# An antibody against Giardia U2 small nuclear ribonucleoprotein B

An arginine stands out from a helix in this site on U2 small nuclear ribonucleoprotein B from Giardia intestinalis, with alanines on one side and a histidine-bearing loop just beyond. The binder is an antibody Fv. Every structure and binding outcome here is a computer prediction, not a measurement.

Target: MNMLERNGTILFSEIDDRLTSQQIREALFVACSSFGPVLRVSSNRKALRGKAFVVFLCFPDAVACAARLHGTSFLSASLNAQIV

Starting design: VH: EVKLHQSGAELVNPGASVKISCKAPGYIFKDYLMEWVKQRPGHGLEWIGEISSKFDYINYNEKFKDKATFTADTSSNTAYMQLSSLTSDDSAVYYCAKSQYDYWGQGTTVTVSS VL: DIELTQSPSSMYASLGERVTITCKASQDNSIYLNWFQQKPGKSPKTLIYHTDKLEDGVPSRFSGSGSGQDYSLIISSLEFEDMGIYYCLQIGPSTDTFGGGTKLELK

The two are predicted to dock like this:
Amino acid sequence: MNMLERNGTILFSEIDDRLTSQQIREALFVACSSFGPVLRVSSNRKALRGKAFVVFLCFPDAVACAARLHGTSFLSASLNAQIV
Amino acid sequence: EVKLHQSGAELVNPGASVKISCKAPGYIFKDYLMEWVKQRPGHGLEWIGEISSKFDYINYNEKFKDKATFTADTSSNTAYMQLSSLTSDDSAVYYCAKSQYDYWGQGTTVTVSS
Amino acid sequence: DIELTQSPSSMYASLGERVTITCKASQDNSIYLNWFQQKPGKSPKTLIYHTDKLEDGVPSRFSGSGSGQDYSLIISSLEFEDMGIYYCLQIGPSTDTFGGGTKLELK
Repeated sequence: MNMLERNGTILFSEIDDRLTSQQIREALFVACSSFGPVLRVSSNRKALRGKAFVVFLCFPDAVACAARLHGTSFLSASLNAQIV
Repeated sequence: EVKLHQSGAELVNPGASVKISCKAPGYIFKDYLMEWVKQRPGHGLEWIGEISSKFDYINYNEKFKDKATFTADTSSNTAYMQLSSLTSDDSAVYYCAKSQYDYWGQGTTVTVSS
Repeated sequence: DIELTQSPSSMYASLGERVTITCKASQDNSIYLNWFQQKPGKSPKTLIYHTDKLEDGVPSRFSGSGSGQDYSLIISSLEFEDMGIYYCLQIGPSTDTFGGGTKLELK
């Protein structure tokens, strides 16, 4: 099974340092869930400062989410998204 | 300086096709969505769709999926929209815009005549 | 799909008047909402992004507010250069939707 037939994971970075991990997880869960089922949102002020992972059930939903959120002011001055 | 420059006005026959270009220097072109928007007199603005080279992603408004085709040439920082099977309803001003709509092209007027 | 209803469709206002333009979404499904100004013969210009944030170079007399389904653009004291058409835009997960526009004319 190749990566295109599996879950999709996005690394978001450049997230506003003033947001708490709970604020980041809640906002990303709500926004990303509109693109498709989200399996996990991970953030941590120490290990993942300014960063968060979002895992989607379906890879195409992760692609659409990353494409539409990348470069936006959502949770950031300029949110960085990449597929990992 | 970010400046989106679109190709010039088009006068075309019904049933023909037209290809509008949007040259977008001044930022990392391939990294951001390019939006396409239609404006008819008195009808406001309609979103046609978007393209991203970074994510290999194209998304069309359902209303335009059989009308518009998006391509991009990252070597020349240029996005393209082709409109096919033109009718009088396609006569409009068409805009390109950078993601988040912080920069807009100057518009390209397409007039479909007999 | 989300529909945006702008009110009013047109209005007249006097210099110095406080102007309020509203935008109502059919669903609470937006990632955020922007406001644009378009003057005759010109491209749209972003005024407000993310509901209430002013774009650089936009005068402080403009403000935005709202949440869920109800959003407003406010001009605290109308100036002559503020005449034009104002649009809201909802950026959603799969589509962008523009409001129908509000034409603002001098009384």

HC and LC mark the binder's heavy and light chains, each numbered sequentially; residues with neither label are the target's. Each step is compared with the incumbent, the best design so far.

## The light-chain edge at Phe35

Step 1. True or false: LC I31L would boost predicted affinity.

Result: True, modelled affinity goes up. This CDR-L1 residue rests against Phe35 as either isoleucine or leucine. Leucine's branch lies farther from the backbone and may fit the ring better, though the contacts alone don't explain the gain. The swap joins the incumbent.

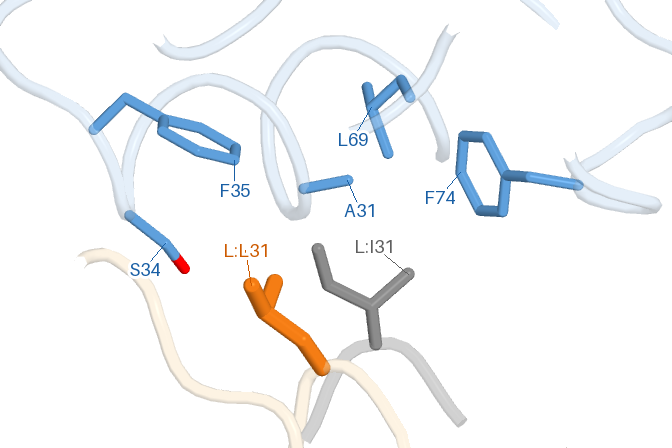
LC I31L beside Ala31, Ser34 and Phe35, with the old side chain gray, the new one orange and target residues blue. Throughout, dashed lines are the polar contacts of just the one model drawn; the text counts only contacts that most of the models share.

## The Ala67 helix and its surroundings

Step 2. How does HC D31E + Y32N + F55L alter predicted recognition?

Result: Recognition worsens sharply. In the incumbent's CDR-H1, HC Asp31 makes a backbone hydrogen bond to His70, and HC Tyr32 lies against His70 and Gly71. HC Phe55, in CDR-H2, nestles among Ala66, Ala67, His70, Ala81 and Ile83. The variant has no reliable placement. Losing both rings may matter, but no swap is isolated.

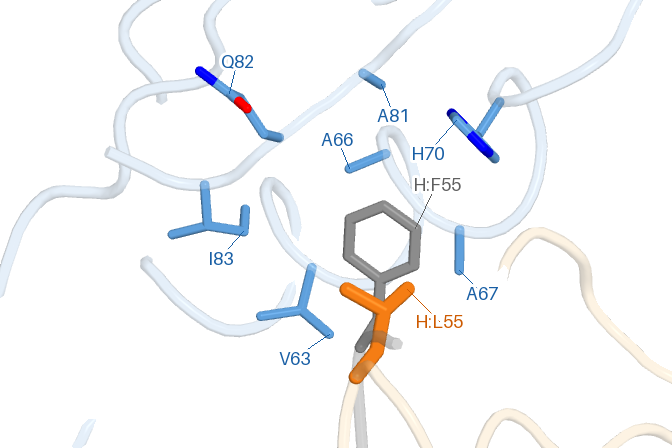
HC F55L, overlaid on the incumbent's pose, near Ala66, His70 and Ile83.

Step 3. How is modelled binding affected by HC Y57T?

Result: Very negatively. HC Tyr57, also in CDR-H2, covers Val63, Ala64 and Ala67. These small side chains leave a shallow surface that threonine is probably too short to span, and the docking becomes uncertain.

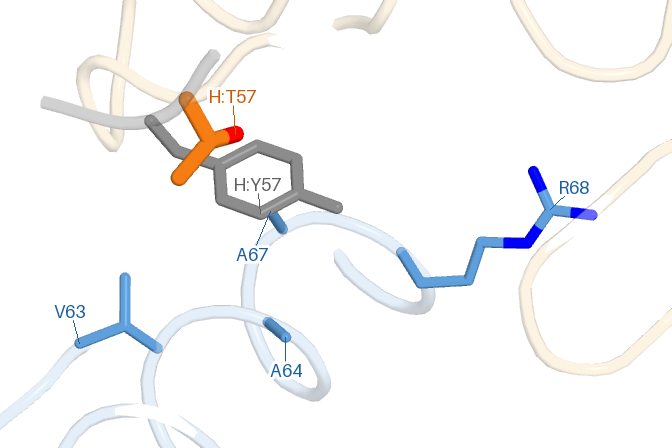
HC Y57T beside Val63, Ala64 and Ala67.

Step 4. Does HC F55S + LC Y32E + LC I91L outperform the incumbent at predicted binding?

Result: No, it underperforms badly, with no dependable pose. Serine removes the HC Phe55 ring. Glutamate puts a charge where LC Tyr32 grazes Leu69, Thr72 and Phe74, while LC Ile91, in CDR-L3, only brushes Arg68. Either ring loss could hurt, but the effects cannot be separated.

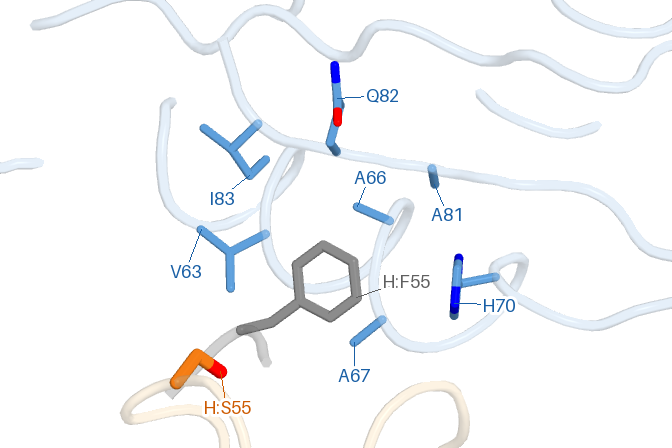
HC F55S, overlaid on the incumbent's pose, near Ala67, Ala81 and Ile83.

Step 5. True or false: HC D31S + LC Y32F + LC D96S would raise predicted affinity.

Result: False; it is expected to fall steeply. The swaps alter HC Asp31 beside His70, strip the hydroxyl from LC Tyr32 and remove the salt bridge from LC Asp96 to Arg68. No trustworthy complex emerges to show which matters.

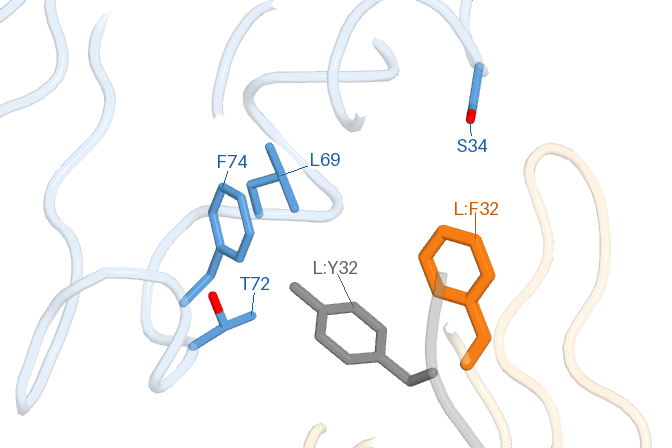
LC Y32F, overlaid on the incumbent's pose, near Leu69, Thr72 and Phe74.

Step 6. What does HC Y57K do to computed recognition?

Result: Recognition deteriorates greatly, and the placement is doubtful. Lysine is long enough to reach the Val63 patch, but it is narrow and charged, probably a poor cover for nonpolar side chains.

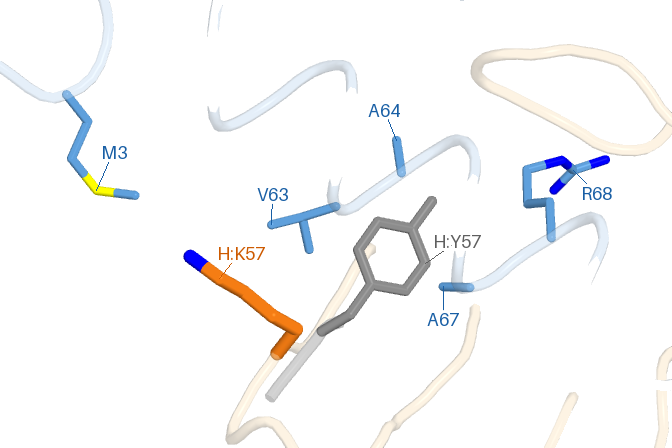
HC Y57K, overlaid on the incumbent's pose, near Val63, Ala64 and Ala67.

Step 7. How is predicted binding affected by HC Y32K?

Result: Negatively, by a wide margin. HC Tyr32 leans on His70 and Gly71, where glycine leaves backbone exposed for a flat ring to meet. Flexible lysine presumably cannot reproduce that fit, and no convincing pose is found.

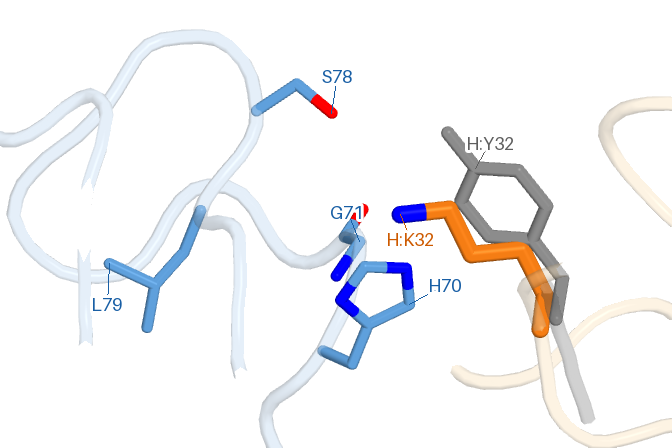
HC Y32K, overlaid on the incumbent's pose, near His70 and Gly71.

Step 8. Does HC Y57L beat the incumbent at modelled binding?

Result: No, it falls far behind, without a credible docking. Leucine is nonpolar like Val63, Ala64 and Ala67, so hydrophobicity alone seems insufficient to replace tyrosine.

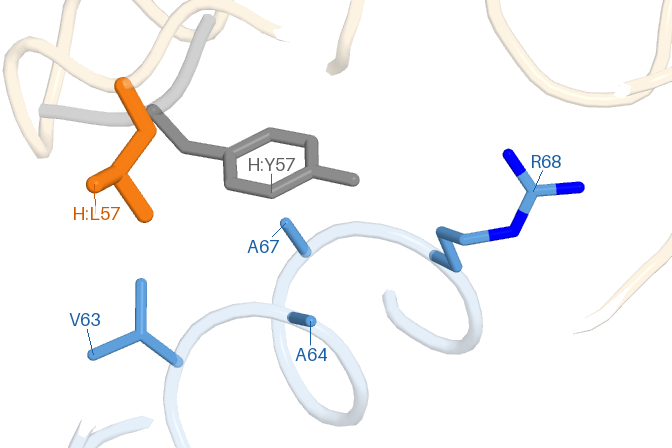
HC Y57L, overlaid on the incumbent's pose, near Val63, Ala64 and Ala67.

Step 9. True or false: HC Y57E would strengthen predicted affinity.

Result: False; computed affinity drops heavily. Although Arg68 is nearby, glutamate yields no reliable complex. Like threonine, lysine and leucine, it lacks the broad ring that this patch appears to favor.

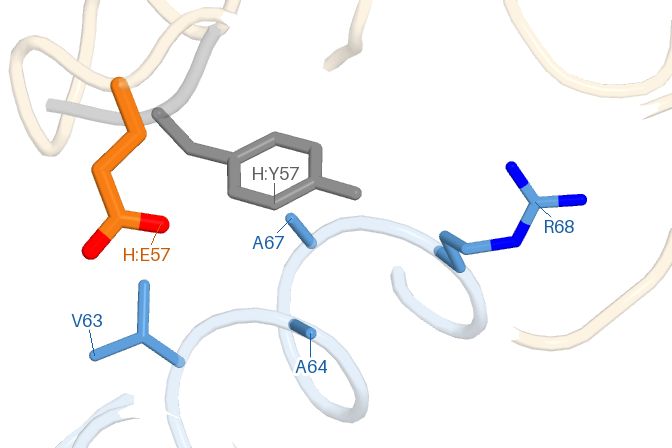
HC Y57E, overlaid on the incumbent's pose, near Val63, Ala67 and Arg68.

Step 10. How does HC N59Q change predicted recognition?

Result: Recognition becomes much worse, and the pose is uncertain. HC Asn59, in CDR-H2, just skims Arg68, and glutamine keeps the amide while adding one carbon. So faint a contact does not explain the loss.

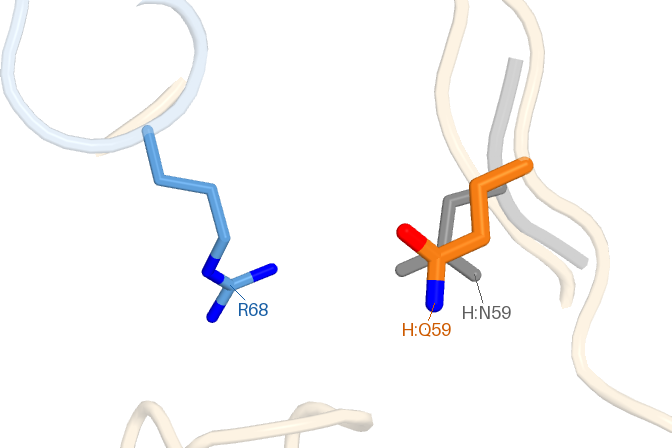
HC N59Q, overlaid on the incumbent's pose, near Arg68.

Step 11. How does modelled binding respond to HC F55R?

Result: Very negatively, with no secure placement. HC Phe55 fills a largely nonpolar hollow between the Ala66 helix and the Ile83 strand. Arginine would bring charge into it; considered alongside the leucine and serine variants, this suggests a preference for an uncharged ring.

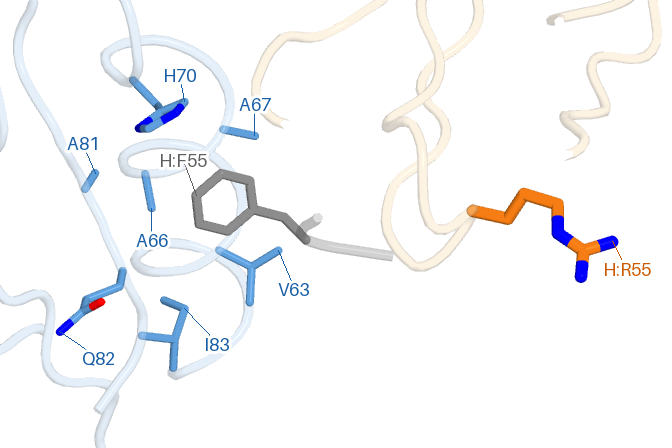
HC F55R, overlaid on the incumbent's pose, near Ala66, His70 and Ile83.

## The Leu69 patch and Arg68

Step 12. Does LC Y32P outperform the incumbent in predicted binding?

Result: No, it does far worse, and its docking is unreliable. Proline removes the ring near Leu69, Thr72 and Phe74, and its constrained backbone may also distort CDR-L1.

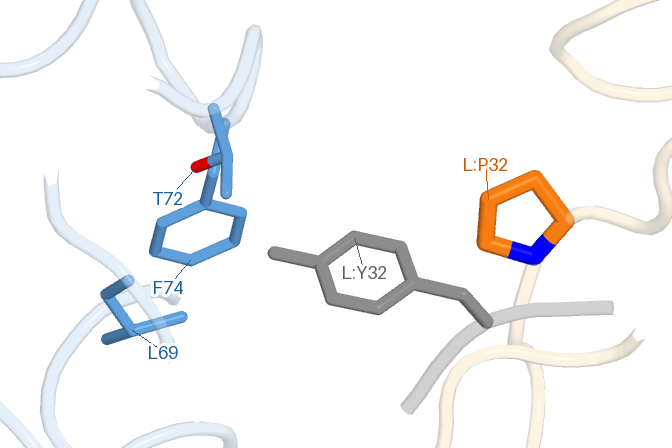
LC Y32P near Leu69, Thr72 and Phe74.

Step 13. True or false: HC L33A + HC Q100G + LC D96A would boost modelled affinity.

Result: False; predicted affinity plunges. HC Leu33, in CDR-H1, presses against Ala67 and Arg68; HC Gln100, in CDR-H3, meets Thr72; and LC Asp96 pairs with Arg68. Trimming them together leaves no dependable pose, perhaps through lost packing, though none can be singled out.

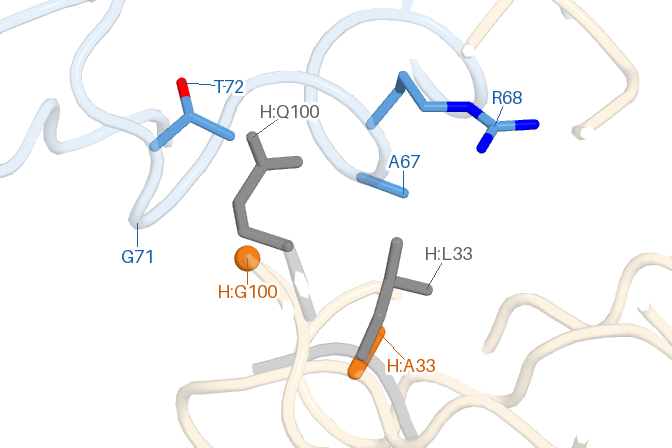
HC L33A + Q100G near Ala67, Arg68 and Thr72.

Step 14. How does LC Y32F alone alter predicted recognition?

Result: Recognition improves greatly. Where tyrosine only grazed Leu69, Thr72 and Phe74, phenylalanine sits snugly against them, and LC Pro93 also picks up contact with Phe35. Dropping the hydroxyl probably lets the ring settle into this mostly nonpolar patch. The swap is carried forward; in step 5, its companions evidently masked the benefit.

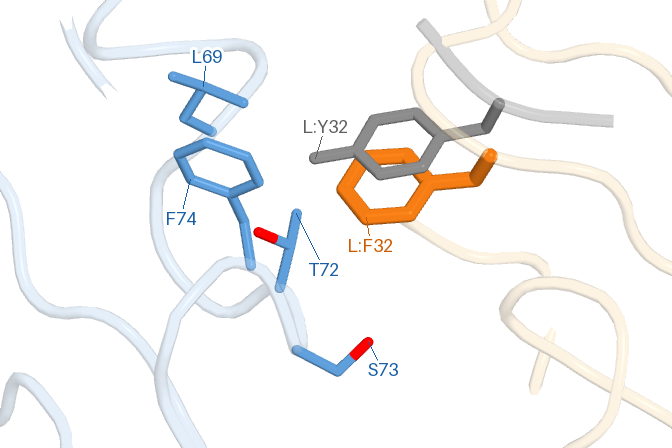
LC Y32F beside Leu69, Thr72 and Phe74.

Step 15. How is computed binding affected by HC S99Q + LC S94Y + LC D96M?

Result: Positively. In CDR-H3, HC Ser99 hardly reached His70, whereas glutamine hydrogen-bonds to its backbone. In CDR-L3, LC Ser94 only brushed Arg68; tyrosine lies against Phe35 and Ala64 and hydrogen-bonds to Asp61.

LC Met96 gives up the salt bridge and scarcely meets Arg68, but HC Glu35 now forms one, possibly compensating. LC Leu31 also gains contact with Arg68, and LC His50 with Ser73. All three swaps enter the incumbent, with the credit shared.

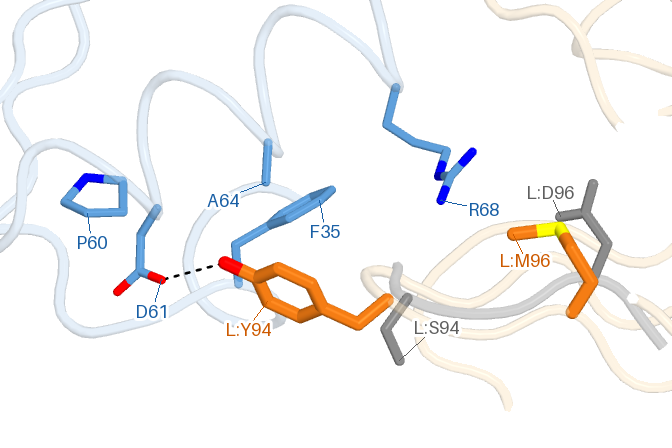
LC S94Y + D96M near Phe35, Asp61, Ala64 and Arg68.

## Phe35 and the heavy-chain loops

Step 16. Does LC L31V outperform the incumbent at predicted binding?

Result: No, they perform about alike. Leucine contacts Ala31, Phe35 and Arg68, while the shorter valine merely skims Ser34 and Leu69. The contacts don't explain why this costs so little. Leucine stays.

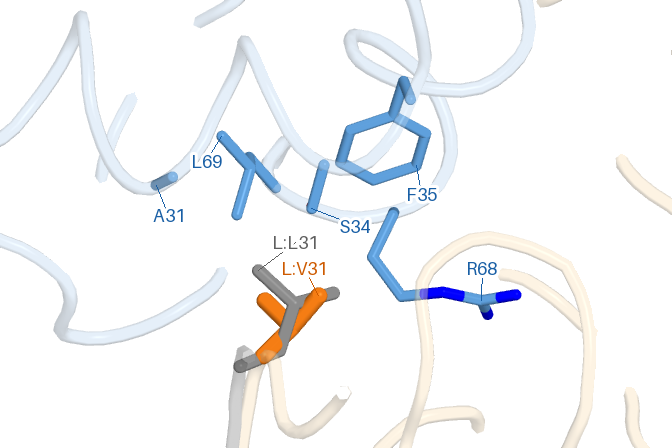
LC L31V near Ala31, Ser34, Phe35 and Leu69.

Step 17. True or false: HC Y32H + HC E50W + LC L31F would increase predicted affinity.

Result: False; modelled affinity falls sharply. HC His32 keeps tyrosine's contact with Gly71. LC Phe31 retains Ala31 and Phe35 but trades Arg68 for Leu69. In CDR-H2, HC Trp50 lies against Ala67 and Arg68, replacing glutamate's salt bridge to Arg68.

HC Leu33 and HC Tyr57 both lose Ala67, while HC Asp31 gains packing and a hydrogen bond with His70, and HC Gln100 bonds to the Ser73 backbone. Lost charge pairing and crowding by tryptophan are plausible causes, but neither is isolated.

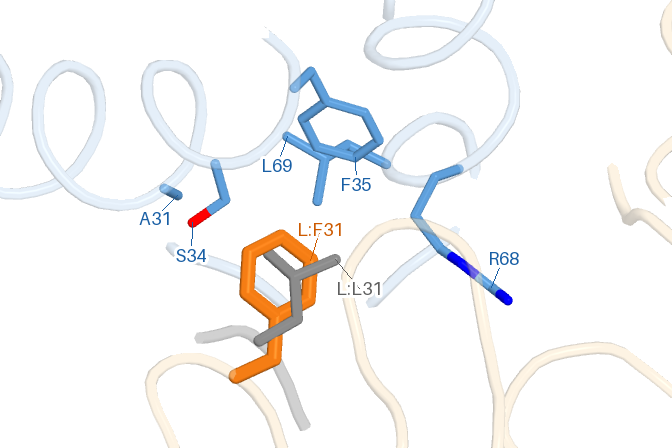
LC L31F near Ala31, Phe35 and Leu69.

Step 18. How does HC L33G + HC F55T + LC Y49F alter modelled recognition?

Result: Recognition worsens severely, with no believable pose. Glycine removes the HC Leu33 contact with Ala67 and Arg68, and threonine probably underfills the HC Phe55 hollow. The framework residue LC Tyr49 only glances off Ser73. The heavy-chain swaps are the likelier causes, though this remains an inference.

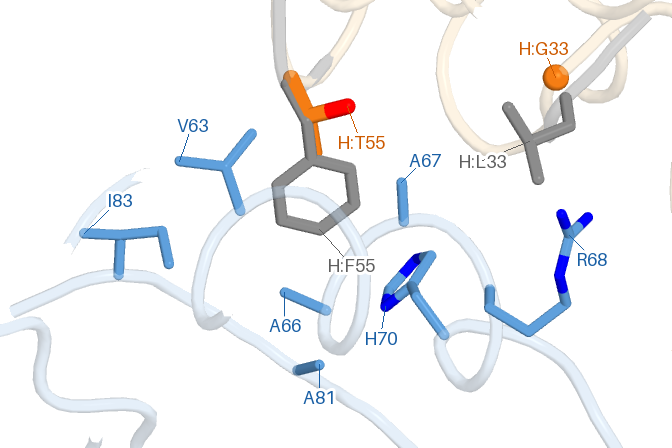
HC F55T + L33G, overlaid on the incumbent's pose, near Ala67, Arg68 and Ile83.

## The whole interface

The overall best comes from step 15 and carries HC S99Q plus LC I31L + Y32F + S94Y + D96M. It has a confidently modelled interface and is predicted to bind far better than the start.

Final design: VH: EVKLHQSGAELVNPGASVKISCKAPGYIFKDYLMEWVKQRPGHGLEWIGEISSKFDYINYNEKFKDKATFTADTSSNTAYMQLSSLTSDDSAVYYCAKQQYDYWGQGTTVTVSS VL: DIELTQSPSSMYASLGERVTITCKASQDNSLFLNWFQQKPGKSPKTLIYHTDKLEDGVPSRFSGSGSGQDYSLIISSLEFEDMGIYYCLQIGPYTMTFGGGTKLELK

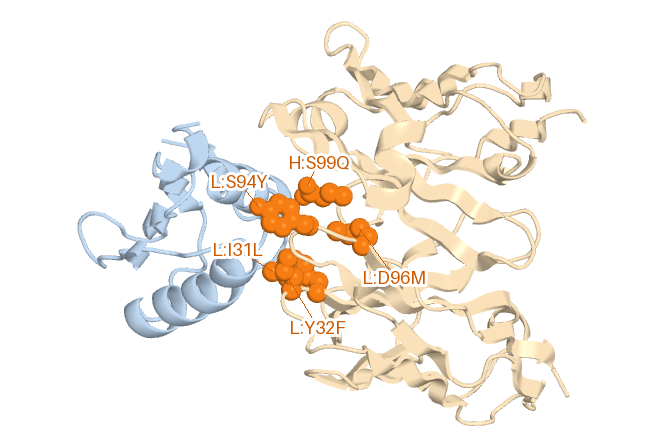
The final complex, with the target pale blue, the binder pale orange and side chains changed from the start as orange spheres.

The predictions favor surrounding Arg68 with acidic partners, HC Glu35 and HC Glu50, and backbone hydrogen bonds from LC Gly92 and LC Pro93, with HC Leu33 packed alongside. The acid at LC 96 appears replaceable, at least in the combination where HC Glu35 takes over.

They also favor rings on the nonpolar surfaces: HC Phe55 in the hollow by Ile83, HC Tyr57 over Val63 and Ala67, HC Tyr32 against Gly71, and phenylalanine rather than tyrosine at LC 32 against Leu69 and Phe74. An aliphatic side chain suits LC 31, with leucine preferred to isoleucine and valine about level with leucine. LC Tyr94 and HC Gln99, favored as part of a set, extend hydrogen bonding to Asp61 and His70.

The predictions argue against replacing those rings with small, aliphatic or charged side chains, putting proline at LC 32, or lengthening HC Asn59 to glutamine.